# Designing a minibinder against a Nannocystis response regulator

The target is a response regulator receiver domain-containing protein from Nannocystis, possibly one domain of a longer chain.

Target sequence: MTRCAIQQPVLAGVVIERPVSVLVVDGEPKTASVLVKLLRVDGFVVEVAADAAAAEARVERGPRPDVLVMDVSPARAGEVETLRRIHARHPTLRLVLVTAHPQVAERLALGAAPGCRIVTKPLDYAGLLRLLDGGA

Starting minibinder, 70 residues: MKKFSEKNKELYREVIKAALEGGDPQAVVRNLTTAAELEDFGDFVEQELGDTEKARQILLEVFSLLQQMQ

Computed backbone of the complex, before any changes:
């Protein structure tokens, strides 16, 4: 039973677990570059995958990240299948799915599974932090 | 330690000033036009300012502006 991804919202004097690890799937390279730097400044360990297939390969190779952040604007059929496969095999990996088309993501039930969240573009960074700090 | 050209350092400091002072958002984006430039800018901010609230504030403003232009 692992609690490594849980952050304490109270002062840093509590037991420091390992930093939360985030895998960012690069949908828009310019914004992804800045997001990665922001997350690192805020104490996250961040890696980048070029697409969903690369993300799946990285998750399978290990060690598993705590959170996958992926742009699904739009979610292509192959990406949806890849995300479902990742979730089925790694149910404790949290998914944060960023989209300009939340109605499409809802119809595809992308946010229905436990630990999956849909976030509408433009990405509110404070909102992202609350999701990352909140755990699954 | 990453080295930066003097030209790039000057441009990046202009971007930092604009982000912190609420200057012209277009000046920020005009100076950072590619993913490689944004990565280099991020490395500059991280190296010059470290893990500080100011660095975070700059990166957050640039992130916000980039999304507005998509």
């Amino acid at each position: 039973m692992t609690r490594c991804a849980i952050q304490q919202p109270v002062l840093a004097g509590v037991v420091i677990e390992r930093p939360v690890s985030v895998l960012v799937v690069d949908g828009e390279p310019k914004t992804a570059s800045v997001l990665v730097k922001l997350l690192r400044v805020d104490g996250f360990v961040v890696e980048v995958a070029a697409d969903a297939a690369a993300a799946e390969a990285r998750v399978e190779r290990g060690p598993r990240p705590d959170v996958l952040v992926m742009d699904v604007s739009p979610a292509r059929a192959g990406e949806v299948e890849t995300l479902r496969r990742i979730h089925a095999r790694h149910p404790t990996l949290r998914l944060v799915l960023v989209t300009a088309h939340p109605q499409v993501a809802e119809r595809l039930a992308l946010g229905a599974a436990p630990g999956c969240r849909i976030v509408t573009k433009p990405l509110d960074y404070a909102g992202l932090l609350r999701l990352l700090d909140g755990g699954a | 330690m990453k080295k930066f050209s003097e030209k790039n350092k000057e441009l990046y400091r202009e971007v930092i000033k604009a982000a912190l002072e609420g200057g012209d958002p277009q000046a920020v984006v005009r100076n950072l036009t590619t993913a490689a430039e944004l990565e280099d800018f991020g490395d500059f901010v991280e190296q010059e300012l470290g893990d500080t609230e100011k660095a975070r504030q700059i990166l957050l403003e640039v992130f916000s502006l980039l999304q507005q232009m998509q």

The site centers on a target helix carrying Lys30, Val34, Lys37, Leu38, Val41 and Asp42. Beside it lie the target's loop residues Pro122 and Leu123, followed by Tyr125. The binder meets this mix of hydrophobic and charged side chains with its helices 3 and 4.

All structures here are computed, and every verdict on binding comes from a prediction rather than a measurement. Each candidate adds one or more mutations to the parent, the best design so far, and is compared with it.

## Charged positions on helices 3 and 4

The candidate p.Arg56Gly performs about as well as the parent in silico. On binder helix 4, Arg56 lies against target Val41 and forms a salt bridge with target Asp42, whereas glycine only grazes target Leu38 and Val41. Binder Glu46 meanwhile settles against target Lys37. The lost salt bridge seems dispensable, perhaps because water competes for such charges, and the parent stays.

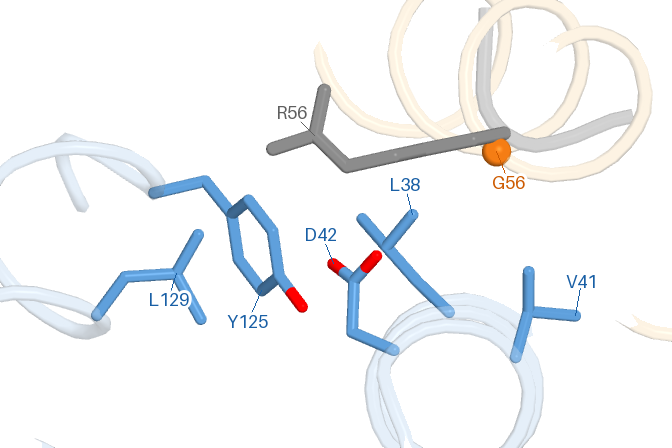
The mutation p.Arg56Gly, with the old residue in gray, the new one in orange and target residues, including Leu38, Val41 and Asp42, in blue. Dashes in these pictures mark polar contacts in a single prediction; some don't hold up in repeat predictions, and the text doesn't count them.

With p.Asp40Asn, predicted binding is essentially unchanged. Neither the acid nor the amide at this helix 3 position keeps steady contact with the target, which probably explains why the charge matters little. Binder Ala35 trades its contact with target Lys30 for a backbone hydrogen bond to target Ser33. The mutation is not kept.

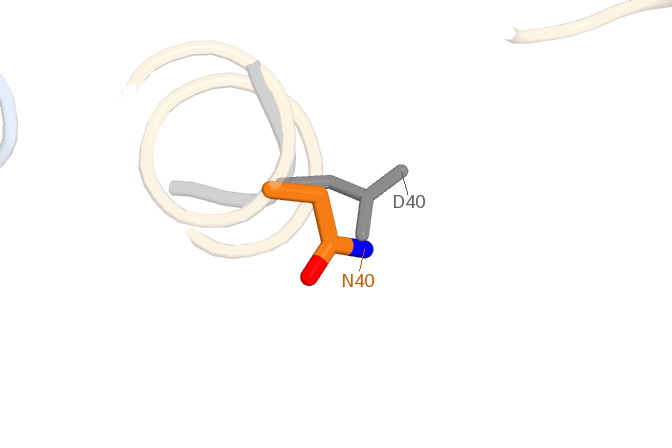
The mutation p.Asp40Asn, with no target residue near enough to be drawn.

## The hydrophobic patch and its surroundings

The pair p.Phe63Val/p.Gln70Ala is predicted to diminish binding sharply. Phe63, on binder helix 4, spreads across target Thr31, Val34, Leu35, Leu38, Leu123 and Tyr125; the smaller valine reaches only Thr31, Val34 and Leu123. At the binder's tail, alanine gives up the hydrogen bond from Gln70 to target Thr31 and hardly reaches target Glu28. An underfilled hydrophobic patch is a plausible cause, but the two mutations cannot be judged separately.

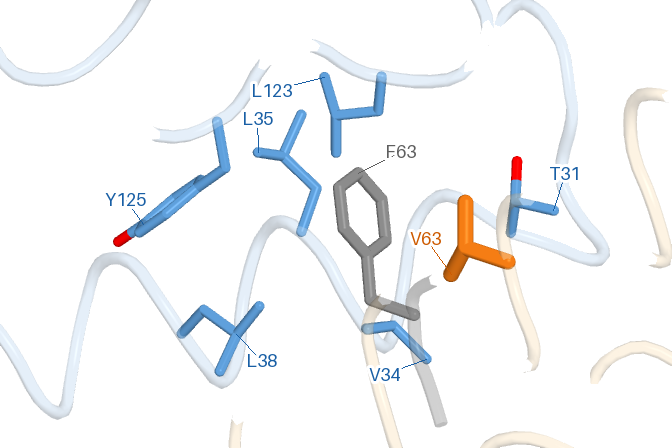
The mutation p.Phe63Val among target Thr31, Val34, Leu35, Leu38, Leu123 and Tyr125.

One turn earlier on helix 4, p.Leu60Tyr underperforms in silico. Leucine bridges target Leu38 and Tyr125, while tyrosine retains only Tyr125, and binder Phe63 loses touch with target Val34. The long, flat ring apparently fits this space less well and may disturb its neighbor.

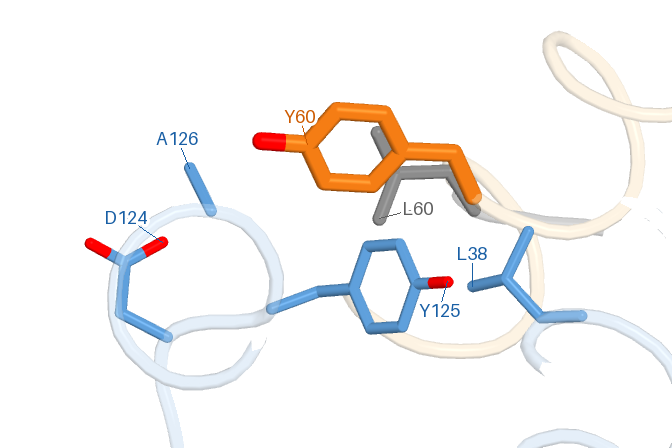
The mutation p.Leu60Tyr beside target Leu38, Asp124, Tyr125 and Ala126.

Combining p.Gly42Tyr/p.Phe63Val is expected to hurt badly. In the parent, Gly42 on binder helix 3 just brushes target Lys37, and Phe63 covers the hydrophobic patch. This candidate cannot be placed reliably on the target, so its contacts are unknown. Tyrosine may crowd the interface, but p.Phe63Val has already appeared in another heavy loss and could be responsible.

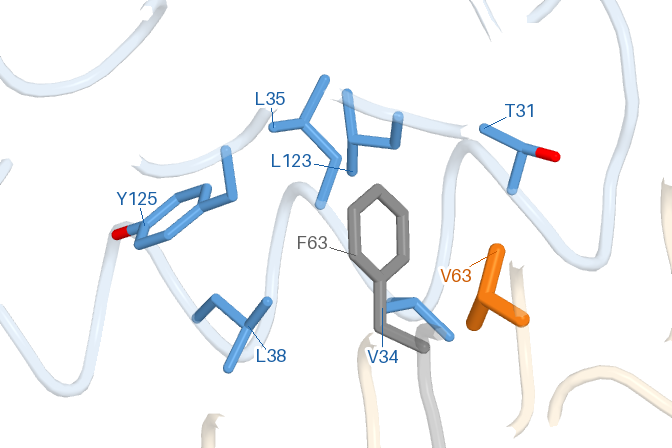
The mutation p.Phe63Val, shown with target residues including Val34, Leu35, Leu38 and Leu123.

## Along the target helix, from Pro29 to Val41

The mutation p.Asp43Leu is predicted to diminish binding. Asp43, on binder helix 3, forms a salt bridge with target Lys37, which leucine scarcely contacts. Binder Ala35 also parts from target Lys30. The cost may come from putting a hydrophobic group at a polar edge where it finds little to bury itself against.

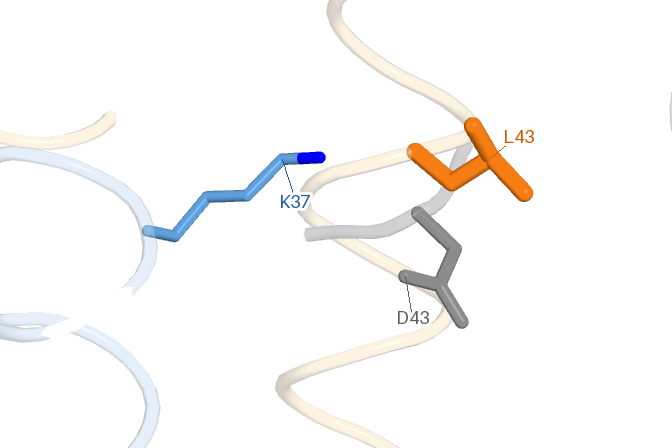
The mutation p.Asp43Leu opposite target Lys37.

For p.Leu59Ile, the prediction is a tie with the parent. Both isomers rest against target Lys37 and Leu38 from binder helix 4. Moving the branch point preserves size and hydrophobicity, which appears to be enough here. Leucine remains.

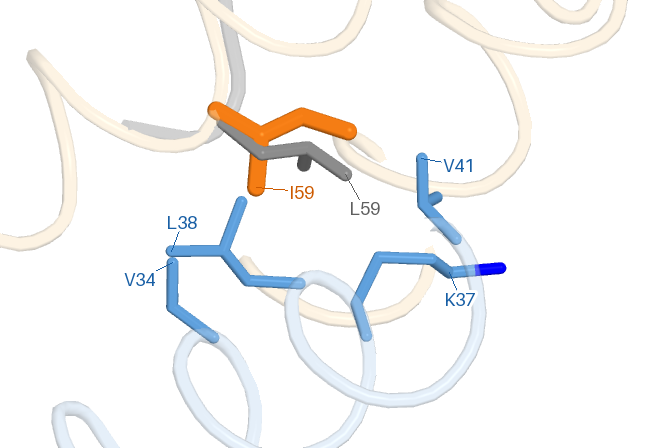
The mutation p.Leu59Ile facing target Val34, Lys37, Leu38 and Val41.

Together, p.Ala35Gly/p.Leu66Pro underperform by a wide margin in silico. In the parent, Ala35 on binder helix 3 touches target Pro29 and Lys30, and Leu66 on helix 4 covers target Lys30 and Val34. No dependable binding arrangement emerges for the candidate. Glycine loosens a helix, and proline lacks the amide hydrogen that helical bonding needs, so either or both could undermine this end of the interface.

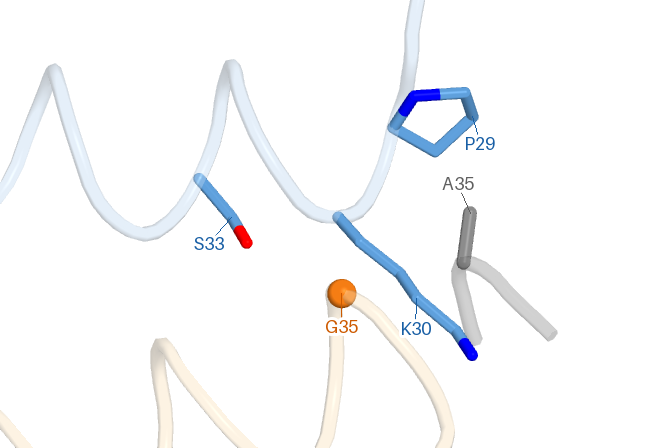
The mutation p.Ala35Gly near target Pro29, Lys30 and Ser33.

The candidate p.Ala36Ser/p.Asp51Pro outperforms the parent in silico. Position 36, on binder helix 3, has no lasting target contact as alanine or serine. Position 51, in the loop before helix 4, only skims target Val41 as aspartate or proline. Elsewhere, binder Glu46 loses its salt bridge to target Lys37, and binder Arg56 comes near the like-charged target Arg3.

These contacts do not explain the gain. Proline might stiffen the loop, but neither mutation is tested alone. Both pass into the new parent.

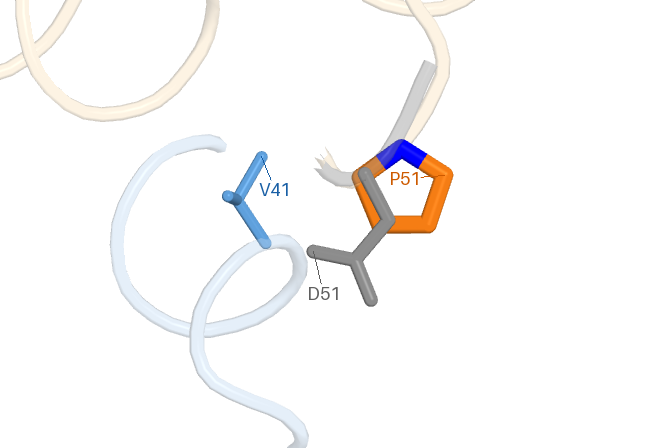
The mutation p.Asp51Pro next to target Val41.

## Helix 4 between the target's loop and helix

Introducing p.Gln67Phe is expected to hurt severely. Gln67, late in binder helix 4, lies along target Pro122 and Leu123 and hydrogen-bonds to the Leu123 backbone. Phenylalanine cannot make that bond and instead contacts target Val34, Leu35, Leu38, Leu123, Asp124 and Tyr125. The whole binder shifts, and its Ala35 and Leu38 leave target Lys30.

The ring seems to seek the patch that binder Phe63 occupies in the parent. A broader set of contacts for one residue can come at the expense of the overall fit.

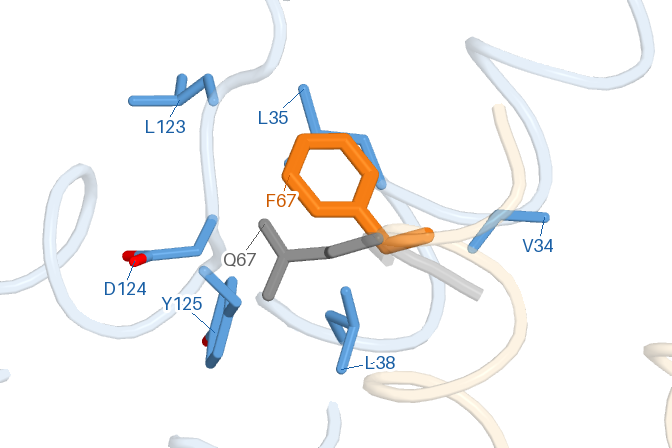
The mutation p.Gln67Phe, with the old binder laid onto the new pose, near target Val34, Leu35, Leu38, Leu123 and Tyr125.

Predicted binding also diminishes with p.Leu60Met. Methionine reaches the same target residues as leucine, Leu38 and Tyr125, while binder Arg56 loses target Val41 and binder Glu46 regains its salt bridge to target Lys37. The contacts offer no clear cause. Taken with the tyrosine result, this suggests that the compact, branched shape of leucine suits position 60.

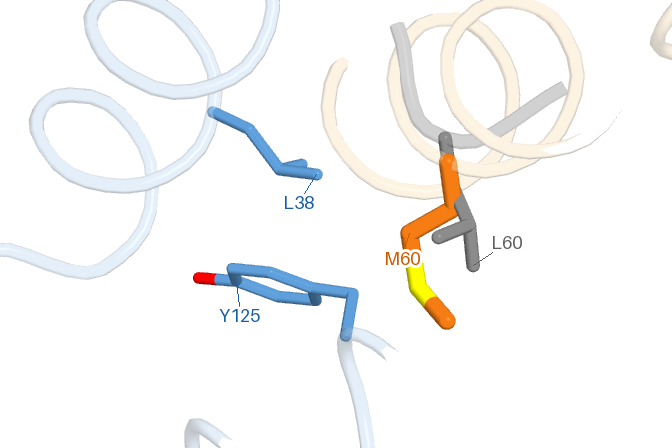
The mutation p.Leu60Met against target Leu38 and Tyr125.

The double mutation p.Glu46Asp/p.Leu59Trp is expected to hurt. On binder helix 3, aspartate forms a salt bridge with target Lys37, which Glu46 only grazes in this parent. On helix 4, tryptophan keeps target Lys37 and Leu38 but exchanges Val41 for Val34, and binder Ala35 loses target Lys30. The indole may be too bulky, although the shorter acid could share the blame.

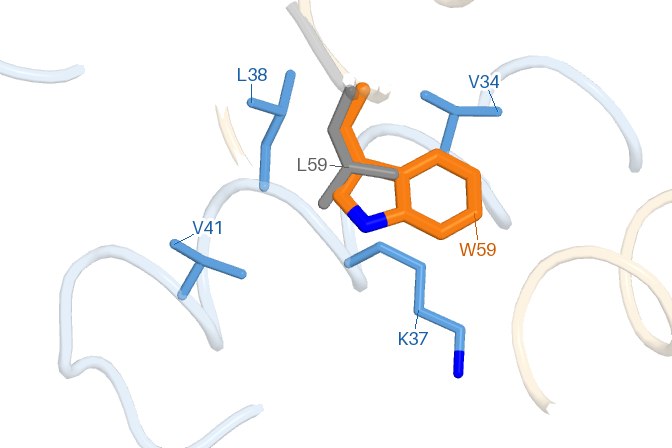
The mutation p.Leu59Trp over target Val34, Lys37, Leu38 and Val41.

At the same helix 4 position, p.Leu59Lys underperforms greatly in silico. Leucine touches target Lys37, Leu38 and Val41, but lysine holds only Leu38. Helix 3 rearranges its contacts too: binder Glu39 engages target Lys30 and Ser33, while binder Ala35 leaves target Pro29 and binder Leu38 leaves target Lys30 and Val34. A positive charge is probably unwelcome on a hydrophobic surface next to target Lys37.

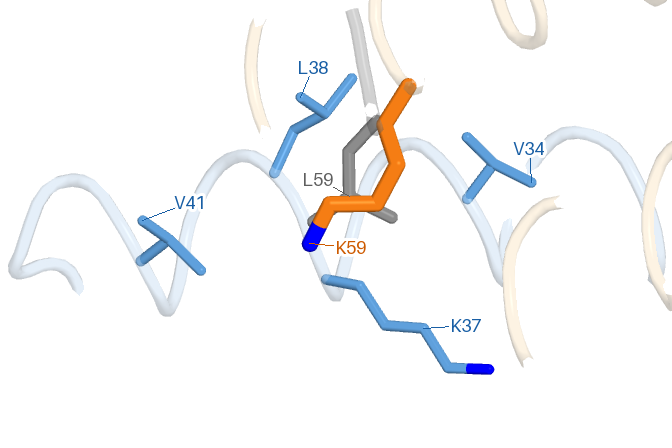
The mutation p.Leu59Lys with target Val34, Lys37, Leu38 and Val41.

## Helix 3 opposite target Lys37

The candidate p.Asp43Ser comes out level with the parent in silico and is not adopted. Serine gives up the salt bridge and hardly reaches target Lys37, but binder Glu39 forms a replacement bridge and binder Glu46 moves against the same lysine. Nearby acids can apparently stand in for Asp43. The earlier leucine result may therefore reflect hydrophobicity or bulk as well as lost charge, though the parent has since changed.

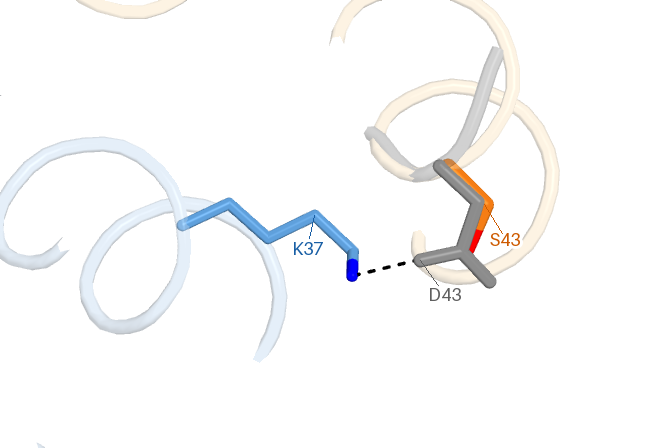
The mutation p.Asp43Ser across from target Lys37.

Next door, p.Gly42Ala is predicted to boost binding substantially. Glycine makes only glancing contact with target Lys37, whereas the methyl group of alanine sits against it. Binder Glu39 gains contact with target Lys30 and a hydrogen bond to target Ser33, as binder Ala35 and Leu38 release contacts on that helix.

The same rearrangement accompanies p.Leu59Lys, so it is unlikely to explain the gain alone. More plausibly, alanine fills a small gap and steadies helix 3, since it favors helical structure far more than glycine does. This candidate becomes the parent.

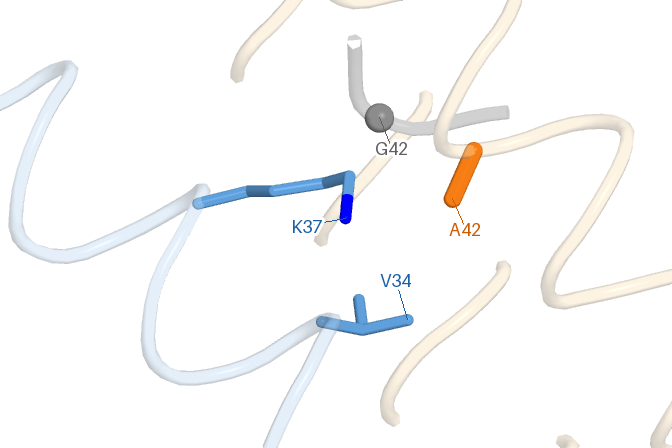
The mutation p.Gly42Ala beside target Val34 and Lys37.

## Along the binding face of helix 4

With p.Leu66Gln, the candidate underperforms in silico. Leucine covers target Val34 and Lys30, but glutamine retains only Val34. Binder Glu39 also loses target Lys30, and binder Phe63 loses target Thr31. A polar amide is probably a poorer partner than leucine for the valine and the hydrocarbon stem of the lysine.

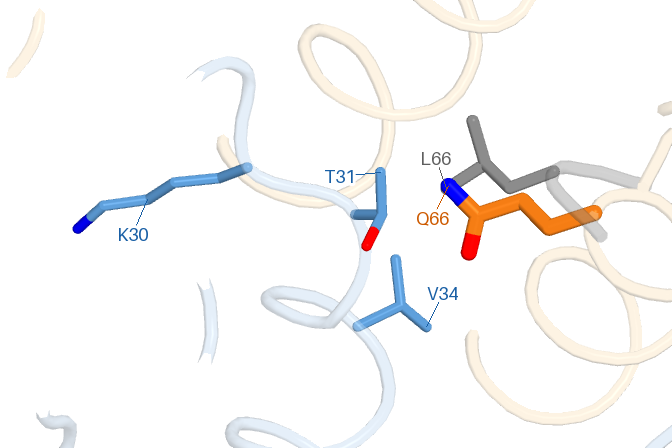
The mutation p.Leu66Gln near target Lys30, Thr31 and Val34.

The mutation p.Arg56Trp is predicted to diminish binding drastically. Arginine contacts target Val41 and pairs with target Asp42, while the tryptophan candidate has no trustworthy placement from which to read contacts. Because glycine is tolerated here in an earlier parent, the missing salt bridge is an unlikely sole cause. The rigid, bulky ring may simply not fit.

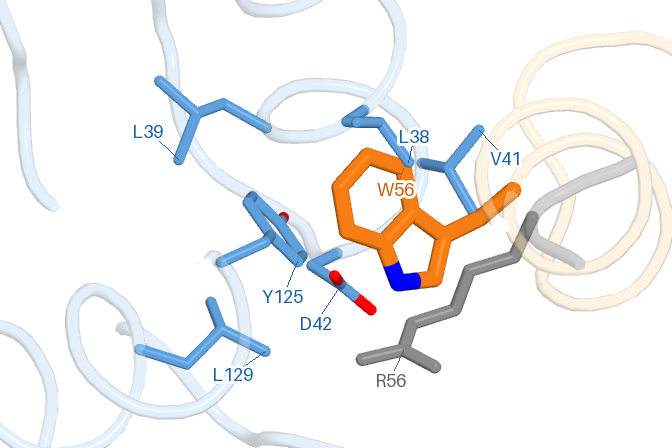
The mutation p.Arg56Trp, with the variant laid onto the earlier design's pose, near target Leu38, Val41, Asp42 and Tyr125.

Adding a hydroxyl through p.Phe63Tyr is expected neither to help nor to hurt appreciably. Tyrosine keeps target Thr31, Val34, Leu35 and Leu38 but loses Leu123, and binder Leu66 slips off target Lys30. The aromatic ring seems to preserve enough coverage of the patch. The parent retains phenylalanine.

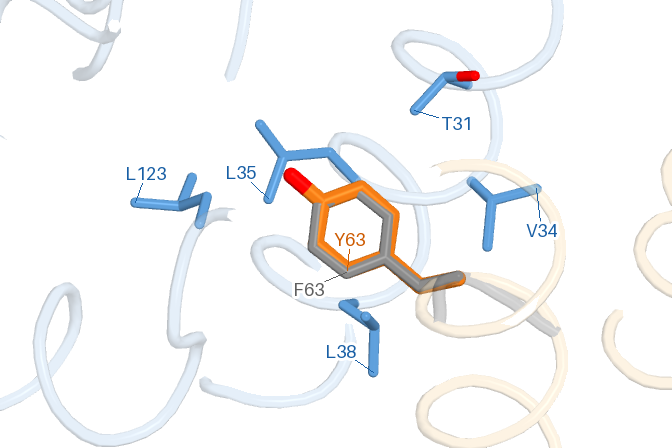
The mutation p.Phe63Tyr among target Thr31, Val34, Leu35, Leu38 and Leu123.

## The interface as a whole

The best design carries p.Ala36Ser/p.Gly42Ala/p.Asp51Pro. It far outperforms the starting binder in silico, and its interface is predicted with confidence.

Final sequence: MKKFSEKNKELYREVIKAALEGGDPQAVVRNLTTASELEDFADFVEQELGPTEKARQILLEVFSLLQQMQ

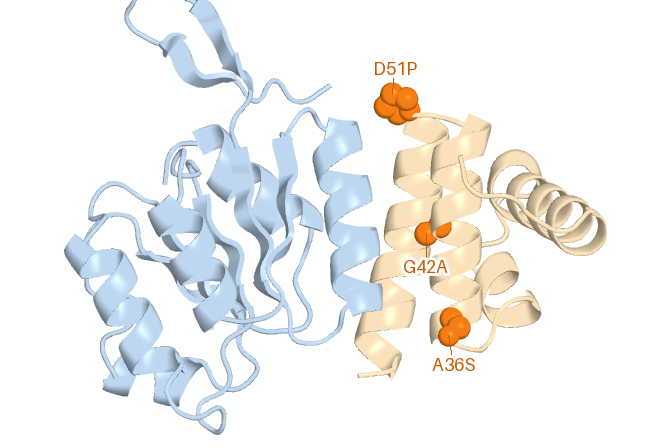
The final complex, with the target in pale blue, the binder in pale orange and the side chains that differ from the start as orange spheres.

The predictions favor a hydrophobic stripe on binder helix 4, laid over target Val34, Leu35 and Leu38. It calls for leucine or isoleucine at position 59, leucine at 60 and 66, and phenylalanine or tyrosine at 63. Binder Val62 also contacts target Val34 but is never varied. At position 67, glutamine, which hydrogen-bonds to the backbone of target Leu123, is strongly preferred to phenylalanine.

On helix 3, the predictions favor alanine at position 42, close against target Lys37, with acids nearby and aspartate or serine at 43. Binder Ser36 and Pro51 are supported only as a pair. The salt bridges from binder Asp43 and Arg56 each appear dispensable, yet neither position accepts every replacement.

The predictions argue against tryptophan at binder position 56, phenylalanine at 67, lysine at 59, glutamine at 66, leucine at 43, and tyrosine or methionine at 60. Valine at 63, tryptophan at 59, tyrosine at 42, and glycine at 35 or proline at 66 are also suspect, although each is seen only alongside another mutation.